User: The target is an IDEAL domain-containing protein from Bacillus, possibly just one domain of it. Its sequence is: MKKGKSYTELMKSAARKRLEVQESRNFYVDMILDEIIFNSKAKKLNKEIDVALDNRDLKTFYKLSNEYKQLMKHA

The starting binder is an antibody Fv, with these heavy and light variable domains: VH: QVQLVQSGAEVKKPGASVKVSCKASGYDFTSYMIHWVRQAPGQGLEWMGWIDPFSVYINYAQKFQGRVTMTRDTSISTAYMELSRLRSDDTAVYYCARLALPDGSSSGDRQDYWGQGTLVTVSS VL: DIQMTQSPSSLSASVGDRVTITCRASQSVSDDLNWYQQKPGKAPKLLIYAADNLASGVPSRFSGSGSGTDFTLTISSLQPEDFATYYCQQVYDVSPTFGQGTKVEIK

The two are predicted to dock like this:
């Protein structure tokens, strides 16, 4: 009679699968967090730019627009 | 070596529209605003508006609101100004310019750059 | 929009004269004021930025002063090449308007 897989081999295989799923979740969570942080920064800058225009503040508009451009280049 | 090169002179009838182009070279076109300024014969400089080529934020002088449209095409580093419903008092030289602004990063070489001007003549 | 008013509208002066041109804003523009020189048939050229800073390549006989609403451009010793029209421009507001200009004629 051929021996099937040992209990230890099955448990090691299951542990490997759990690690692979956890690493995929960690990578996915990191990607989602990075997107949320980027979108939050971009949204905050757009609000501040709109406020600068509403306040008719050309200097602040230009400064924030340059910060926005730098954020978009590094995305 | 920064250059702004504008389209040629135009003659228009009252009620028509004109679209002037401004091709930029020698710098990163999207990094600086483009201003449009006109000058009627024997008259002073009149600011018309600006466009930010990166974000397409725009601001028009109140006098031109509803008649002027500023656009750009980043693929050919070109800004455009279109003025509609032309009148005889729209006869002017139209300039595009990259102006020096009072912030720490807007004029690294402490210079402004102007196109050569485009004469638009509106006559009946 | 902020109105910029220059004085005088024109002047005549001799080579070597000290020339002053004033610019008044309808409200405070801090020190966010530029001065330009324009010669006939040519585009304007920046002379002064931030009220009192010389642009690149501008001779030291040109100077600017003032803040808030009242600004002055001075040419300490007028040269023949200074025949031109001079403009102020506020760059404080999102609508950076020009003064009406001052024509300087050499006698």
């Amino acid at each position: 009679m051929k021996k099937g897989k040992s209990y230890t081999e099955l448990m090691k295989s299951a542990a490997r699968k759990r690690l692979e799923v956890q690493e995929s979740r960690n990578f996915y969570v990191d990607m989602i967090l990075d997107e949320i942080i980027f979108n939050s920064k971009a949204k905050k800058l757009n609000k501040e730019i709109d406020v600068a225009l509403d306040n008719r503040d050309l200097k602040t508009f230009y400064k924030l627009s340059n910060e926005y451009k730098q954020l978009m280049k590094h995305a | 070596q920064v250059q702004l090169v504008q389209s040629g002179a135009e003659v228009k009838k009252p009620g028509a529209s004109v679209k002037v182009s401004c091709k930029a070279s020698g710098y990163d076109f999207t990094s600086y605003m483009i201003h449009w300024v006109r000058q009627a014969p024997g008259q002073g400089l009149e600011w018309m508006g600006w466009i930010d080529p990166f974000s397409v934020y725009i601001n028009y002088a109140q006098k031109f609101q509803g008649r002027v449209t500023m656009t750009r095409d980043t693929s050919i580093s070109t800004a455009y100004m279109e003025l509609s419903r032309l009148r005889s008092d729209d006869t002017a030289v139209y300039y595009c310019a990259r102006l020096a602004l009072p912030d720490g990063s807007s004029s690294g070489d402490r210079q402004d750059y102007w196109g050569q001007g485009t004469l638009v003549t509106v006559s009946s | 929009d902020i109105q910029m008013t220059q004085s005088p509208s024109s002047l005549s002066a001799s080579v070597g004269d000290r020339v002053t041109i004033t610019c008044r804003a309808s409200q405070s523009v801090s020190d966010d004021l530029n001065w330009y020189q324009q010669k006939p048939g040519k585009a304007p050229k920046l002379l002064i930025y931030a009220a009192d800073n010389l642009a690149s390549g501008v001779p030291s006989r040109f100077s600017g002063s003032g803040s808030g609403t009242d600004f002055t451009l001075t040419i300490s010793s007028l040269q023949p090449e200074d025949f031109a029209t001079y403009y102020c421009q506020q760059v404080y507001d999102v609508s950076p308007t020009f003064g009406q200009g001052t024509k300087v004629e050499i006698k």

Where is the site?

Expert: It lies in the target's C-terminal half, between N46 and K73, and is helical apart from a loop at R56 and D57. Target residues carry no prefix, while H: and L: mark the antibody's heavy and light chains, each numbered sequentially. All structures and effects on binding here are computational predictions, not measurements.

User: The first step is L:D93S, in CDR-L3. What does the aspartate touch, and what happens?

Expert: The starting design has no reliable pose, so its contacts are unknown. The mutant underperforms in silico and is dropped. It cannot be placed confidently either, so a role for the lost negative charge is only a guess.

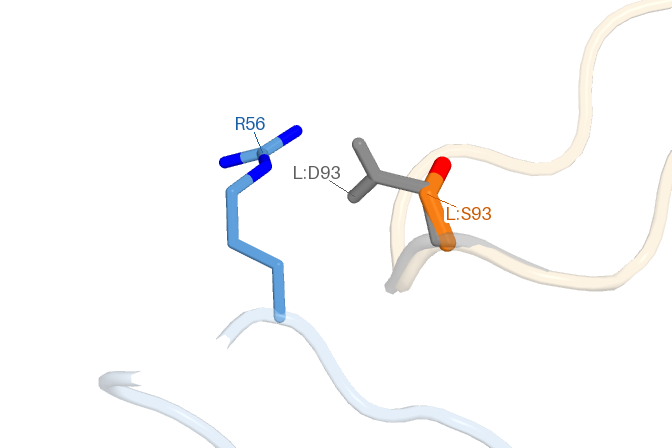
L:D93S near target R56, with the old side chain in gray, the new one in orange and target residues in blue. Only one of the repeated predictions is pictured each time, with dashes for its possible hydrogen bonds; some don't hold up in repeat predictions, and the text doesn't count them.

User: What about H:S106Q, in CDR-H3?

Expert: The serine has no known partner, and the modelled interface is essentially unchanged. The longer polar side chain leaves the pose unresolved, and the starting design stays.

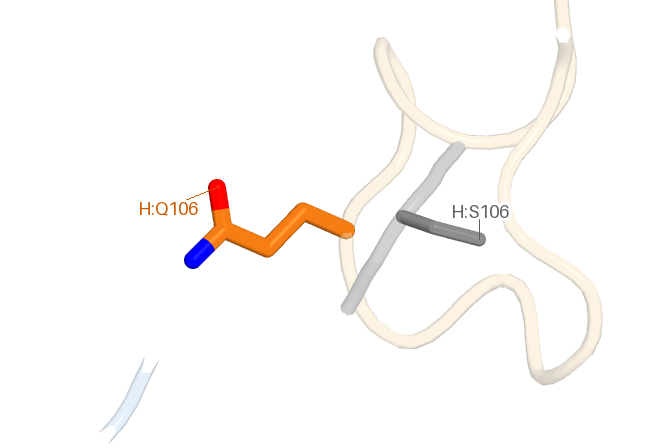
H:S106Q, with the old binder laid onto the new pose and no target residue close enough to draw.

User: And H:P102E, in the same loop?

Expert: The proline's contacts are also unknown. The mutant performs about the same in silico and is not kept. Trading a rigid ring for a flexible acid does not settle how the antibody docks.

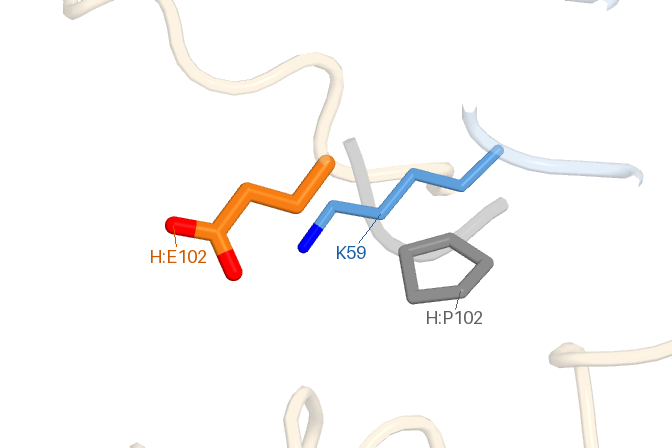
H:P102E beside target K59.

User: How does L:S95M fare, in CDR-L3?

Expert: Nothing can yet be said about what this serine touches. The modelled interface holds level, and with methionine the placement remains uncertain, so serine stays.

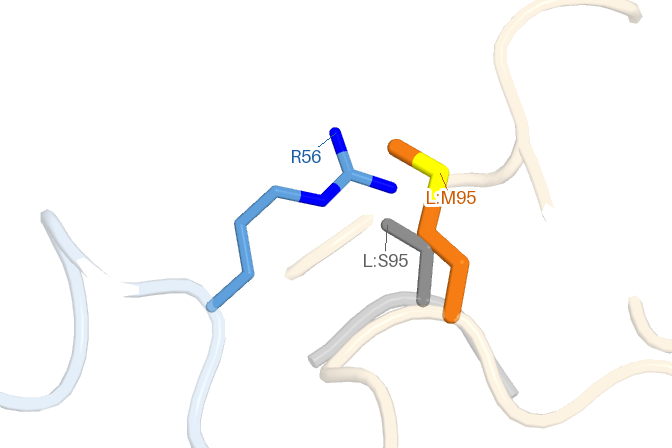
L:S95M beside target R56.

User: What does H:F54V do in CDR-H2?

Expert: It shrinks an aromatic residue whose partners are undefined. In silico it makes no real difference and is set aside. Since neither version docks convincingly, this says little about the ring's value in a formed interface.

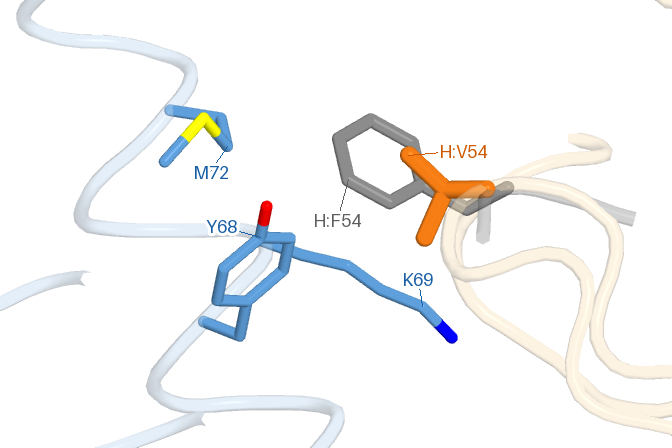
H:F54V with target Y68, K69 and M72.

User: And H:M33L, in CDR-H1?

Expert: The methionine has no dependable contacts to compare. The modelled interface neither improves nor deteriorates, and this conservative hydrophobic swap leaves the pose in doubt. The starting design is still the best design so far.

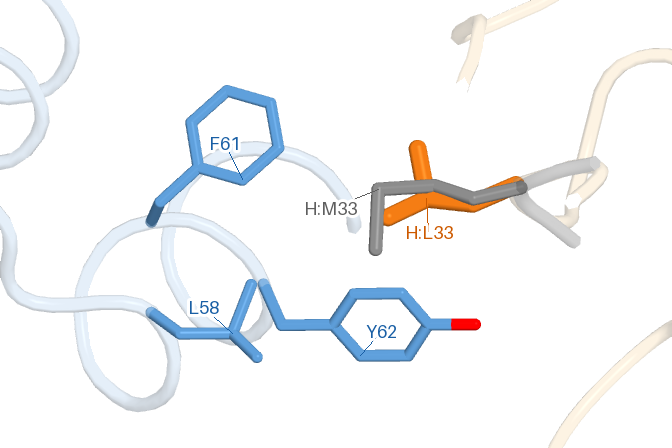
H:M33L with target L58, F61 and Y62.

User: What happens next door, with H:Y32E?

Expert: The tyrosine likewise has no established contacts. This mutant outperforms the starting design in silico and becomes the best design so far. A credible pose now appears, with H:E32 hydrogen bonding to target Y62. A carboxylate is a good acceptor for a tyrosine hydroxyl, so that bond may help fix the loop in place. Negative charge may also suit this lysine-rich surface.

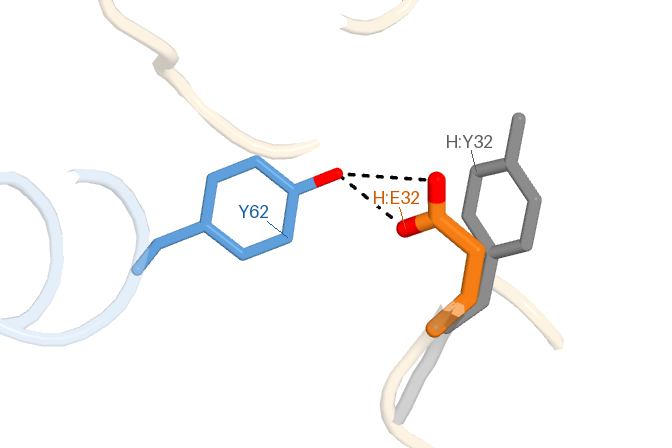
H:Y32E beside target Y62.

User: Building on that, what does L:P96L do?

Expert: This CDR-L3 proline rests against target L58. With leucine, the modelled interface deteriorates, so proline is retained. The mutant loses the defined pose. Leucine is hydrophobic too, so the trouble may be its particular shape or its effect on the loop's conformation.

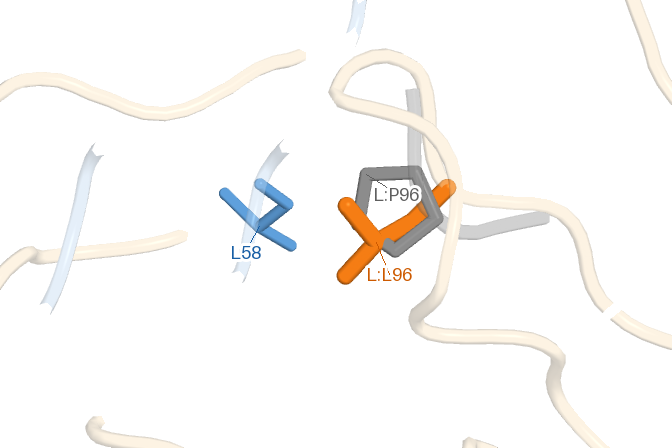
L:P96L near target L58, with the variant laid onto the earlier design's pose.

User: What about L:D93Q?

Expert: In the best design so far, L:D93 lies against target R56 and forms a salt bridge with it. The glutamine version underperforms in silico and is discarded. Its pose is no longer reliable. Serine and glutamine differ in size, but both are neutral and both do worse than aspartate, which suggests that the charge facing the arginine is what matters.

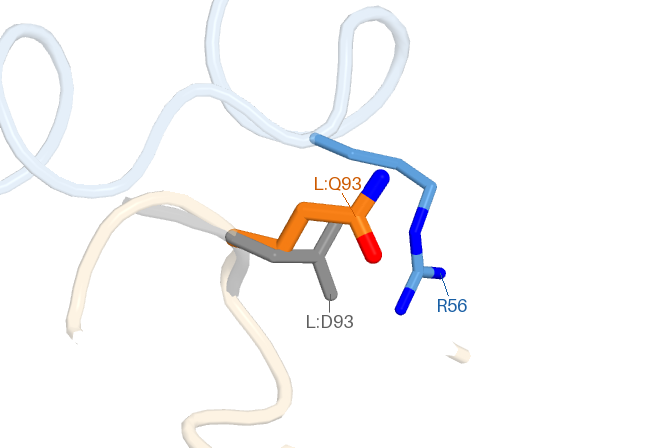
L:D93Q near target R56, with the variant laid onto the earlier design's pose.

User: Back in CDR-H1, how does H:S31D turn out?

Expert: The serine sits against target K69. The modelled interface improves, and the mutation joins H:Y32E in the best design so far. H:D31 forms a salt bridge with K73 and a backbone hydrogen bond to K69, while neighbouring H:T30 gains its own backbone hydrogen bond to K69. The likely benefit is an acid that pairs with one lysine and helps seat the loop against the other.

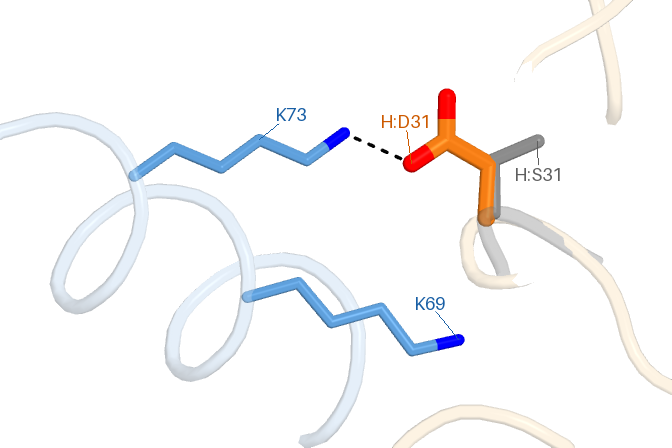
H:S31D with target K69 and K73.

User: What if the CDR-L3 proline becomes isoleucine, L:P96I?

Expert: L:P96 still contacts target L58 going in. The modelled interface stays about as it is, and the mutation is not adopted. Isoleucine keeps the contact with L58, so proline is not indispensable. Its branching may fit better than leucine's, but this design also carries H:D31, which could make it more forgiving.

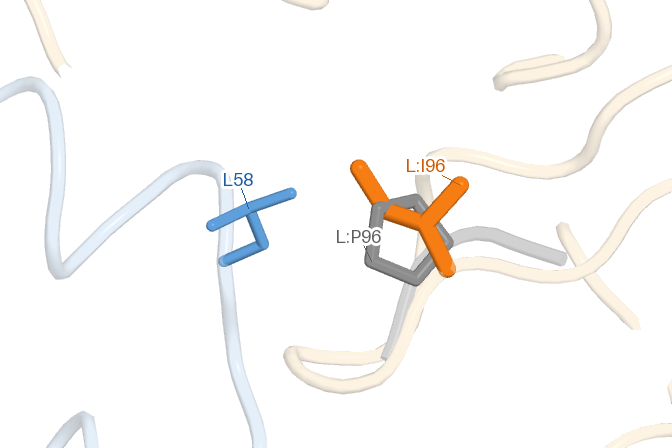
L:P96I beside target L58.

User: What is the effect of H:D31Y?

Expert: It replaces the aspartate that has the salt bridge to target K73 and the backbone hydrogen bond to K69. The modelled interface deteriorates sharply, so aspartate stays. No trustworthy pose remains. Lost charge is probably only part of the reason, because the design with neutral serine here does dock. The bulky ring may also keep the loop from settling against the helix.

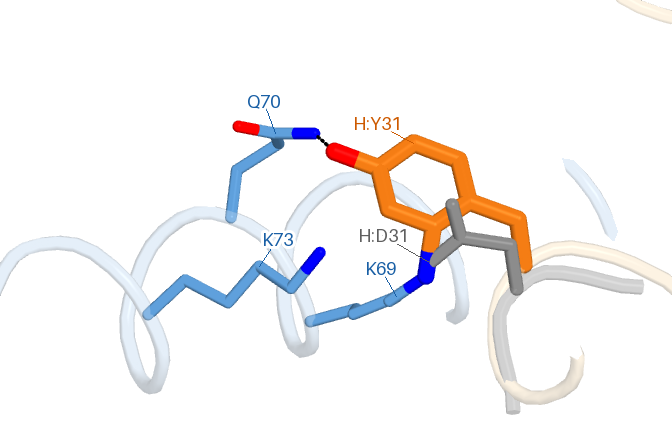
H:D31Y with target K69, Q70 and K73.

User: And H:M33F?

Expert: The methionine now nestles against target F61. Phenylalanine underperforms in silico and is not carried forward. It touches F61 and Y62, but H:W50 in CDR-H2 loses its contact with target L53. A rigid ring may disturb the neighbouring packing where a flexible methionine can adapt. The earlier indifference to leucine, seen without a firm pose, neither confirms nor rules that out.

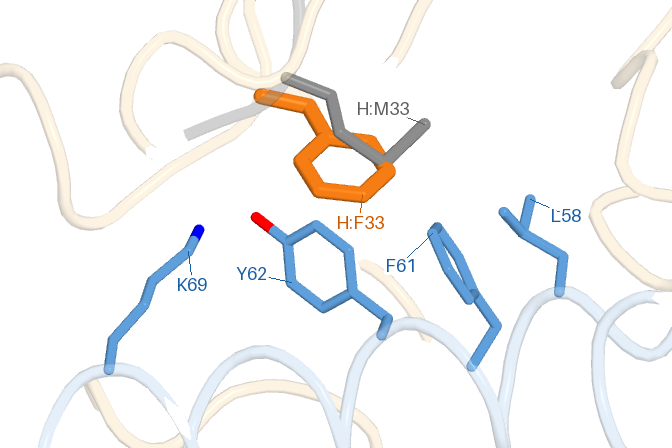
H:M33F with target L58, F61, Y62 and K69.

User: How does H:T30Y compare?

Expert: This CDR-H1 threonine makes a backbone hydrogen bond to target K69. The mutant underperforms the best design so far in silico, so threonine remains. Tyrosine keeps that bond, and H:D52 even gains a hydrogen bond to target S65. The contacts therefore do not explain the decline.

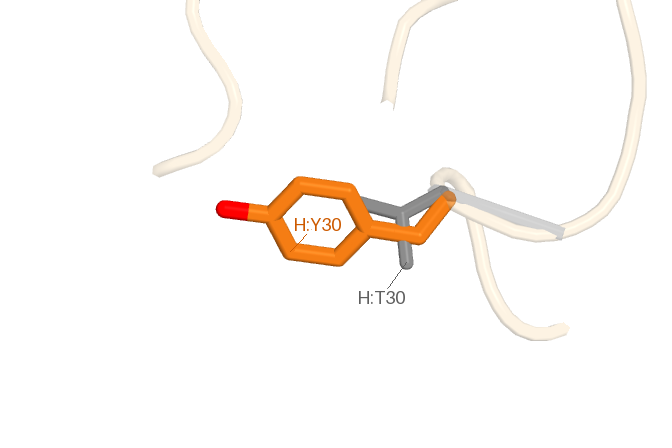
H:T30Y, with no target residue close enough to draw.

User: What about H:D52E, in CDR-H2?

Expert: The aspartate forms a salt bridge with target K69. With glutamate, the modelled interface improves, making this the best design so far. H:E52 keeps the salt bridge and also leans on target F61, although H:Y57 gives up a hydrogen bond to target D50. The extra methylene plausibly lets one side chain pack against the ring while still reaching the lysine, outweighing the lost bond.

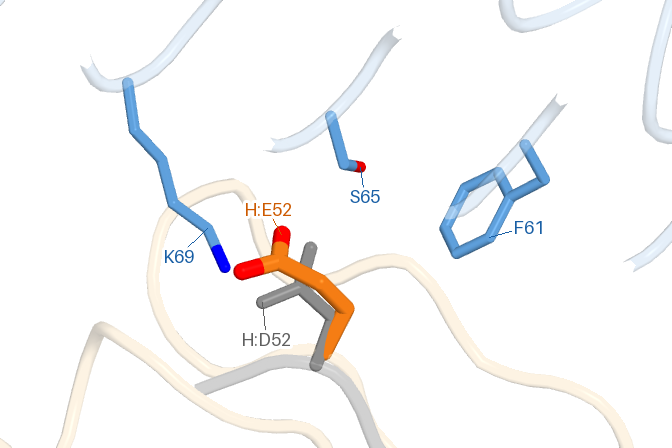
H:D52E with target F61, S65 and K69.

User: What does H:F54Q do?

Expert: The phenylalanine lies across target Y68, K69 and M72. This mutant underperforms by a wide margin in silico and is rejected. Glutamine touches only K69, and the return of the H:Y57 hydrogen bond to D50 does not compensate. A polar amide is probably a poor cover for the nonpolar surface of Y68 and M72. Valine makes little difference earlier, but that design has no settled interface to lose.

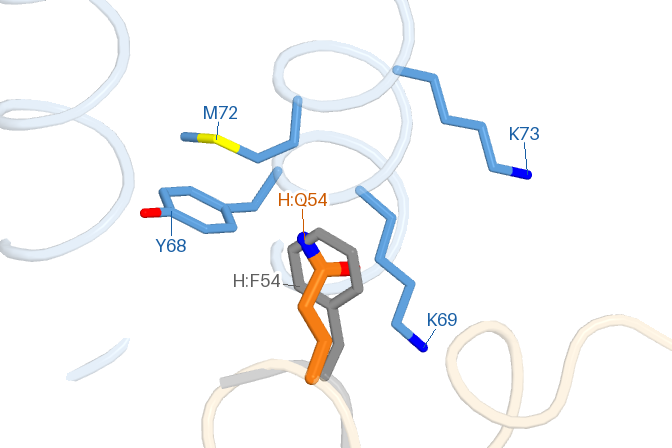
H:F54Q with target Y68, K69, M72 and K73.

User: And H:P102L, in CDR-H3?

Expert: The proline rests on target K59. The modelled interface is much the same, so the mutation is left out. H:L102 makes a backbone hydrogen bond to K59, while H:E32 gains packing against Y62 and L:D32 against K59. These additions bring no clear predicted benefit. Glutamate here also changes little, though without a firm pose, so the position seems tolerant.

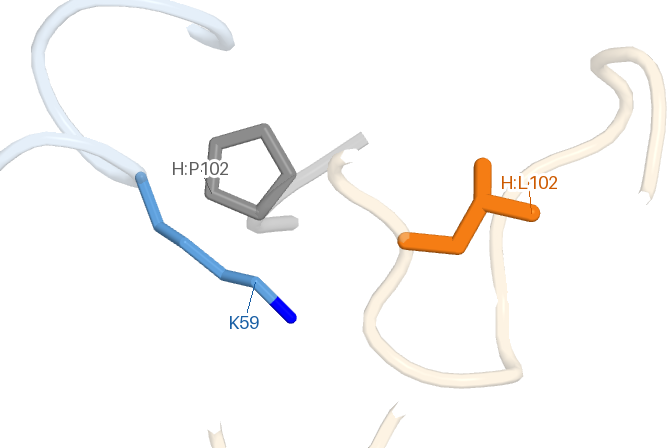
H:P102L near target K59, with the old binder laid onto the new pose.

User: Which design is best overall?

Expert: The one carrying H:S31D, H:Y32E and H:D52E. It far outperforms the starting design in silico, although its predicted interface is only moderately confident and real binding is unknown. Its sequences are: VH: QVQLVQSGAEVKKPGASVKVSCKASGYDFTDEMIHWVRQAPGQGLEWMGWIEPFSVYINYAQKFQGRVTMTRDTSISTAYMELSRLRSDDTAVYYCARLALPDGSSSGDRQDYWGQGTLVTVSS VL: DIQMTQSPSSLSASVGDRVTITCRASQSVSDDLNWYQQKPGKAPKLLIYAADNLASGVPSRFSGSGSGTDFTLTISSLQPEDFATYYCQQVYDVSPTFGQGTKVEIK

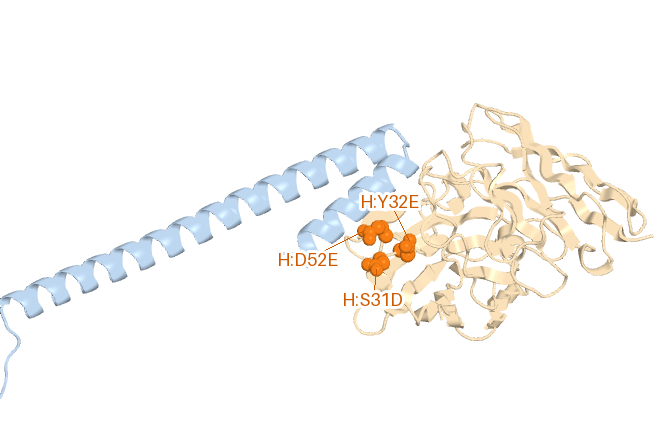
The final complex, with the target in pale blue, the binder in pale orange and side chains that differ from the start as orange spheres.

User: What does this target want from a binder?

Expert: The predictions favor acidic side chains around a hydrophobic center. On the heavy chain, H:D28 and H:D31 pair with target K73, H:E52 pairs with K69, and H:E32 hydrogen bonds to Y62. Reach seems to matter as well as charge, since glutamate is preferred to aspartate at H:52. On the light chain, L:D93 and the framework residue L:D1 pair with R56, and L:D32 with K59. L:V94 and L:S95 add hydrogen bonds to R56.

In the center, H:M33 meets target F61 and Y62, H:W50 covers L53, L58 and F61, and H:Y57 covers I49, L53 and F61. H:L101 contacts Y62, and H:F54 spreads its ring over Y68, K69 and M72. Several of these residues, including H:D28, H:W50 and H:Y57, are never mutated, so their roles rest on the modelled contacts alone.

The predictions argue against neutralizing L:D93, putting a polar side chain such as glutamine at H:54, or placing the aromatic replacements tried at H:30, H:31 and H:33. At L:96 they favor proline or isoleucine, with leucine faring worse. Overall, they favor acids facing the target's basic residues and well-fitted nonpolar side chains over its hydrophobic patch, without extra bulk in CDR-H1.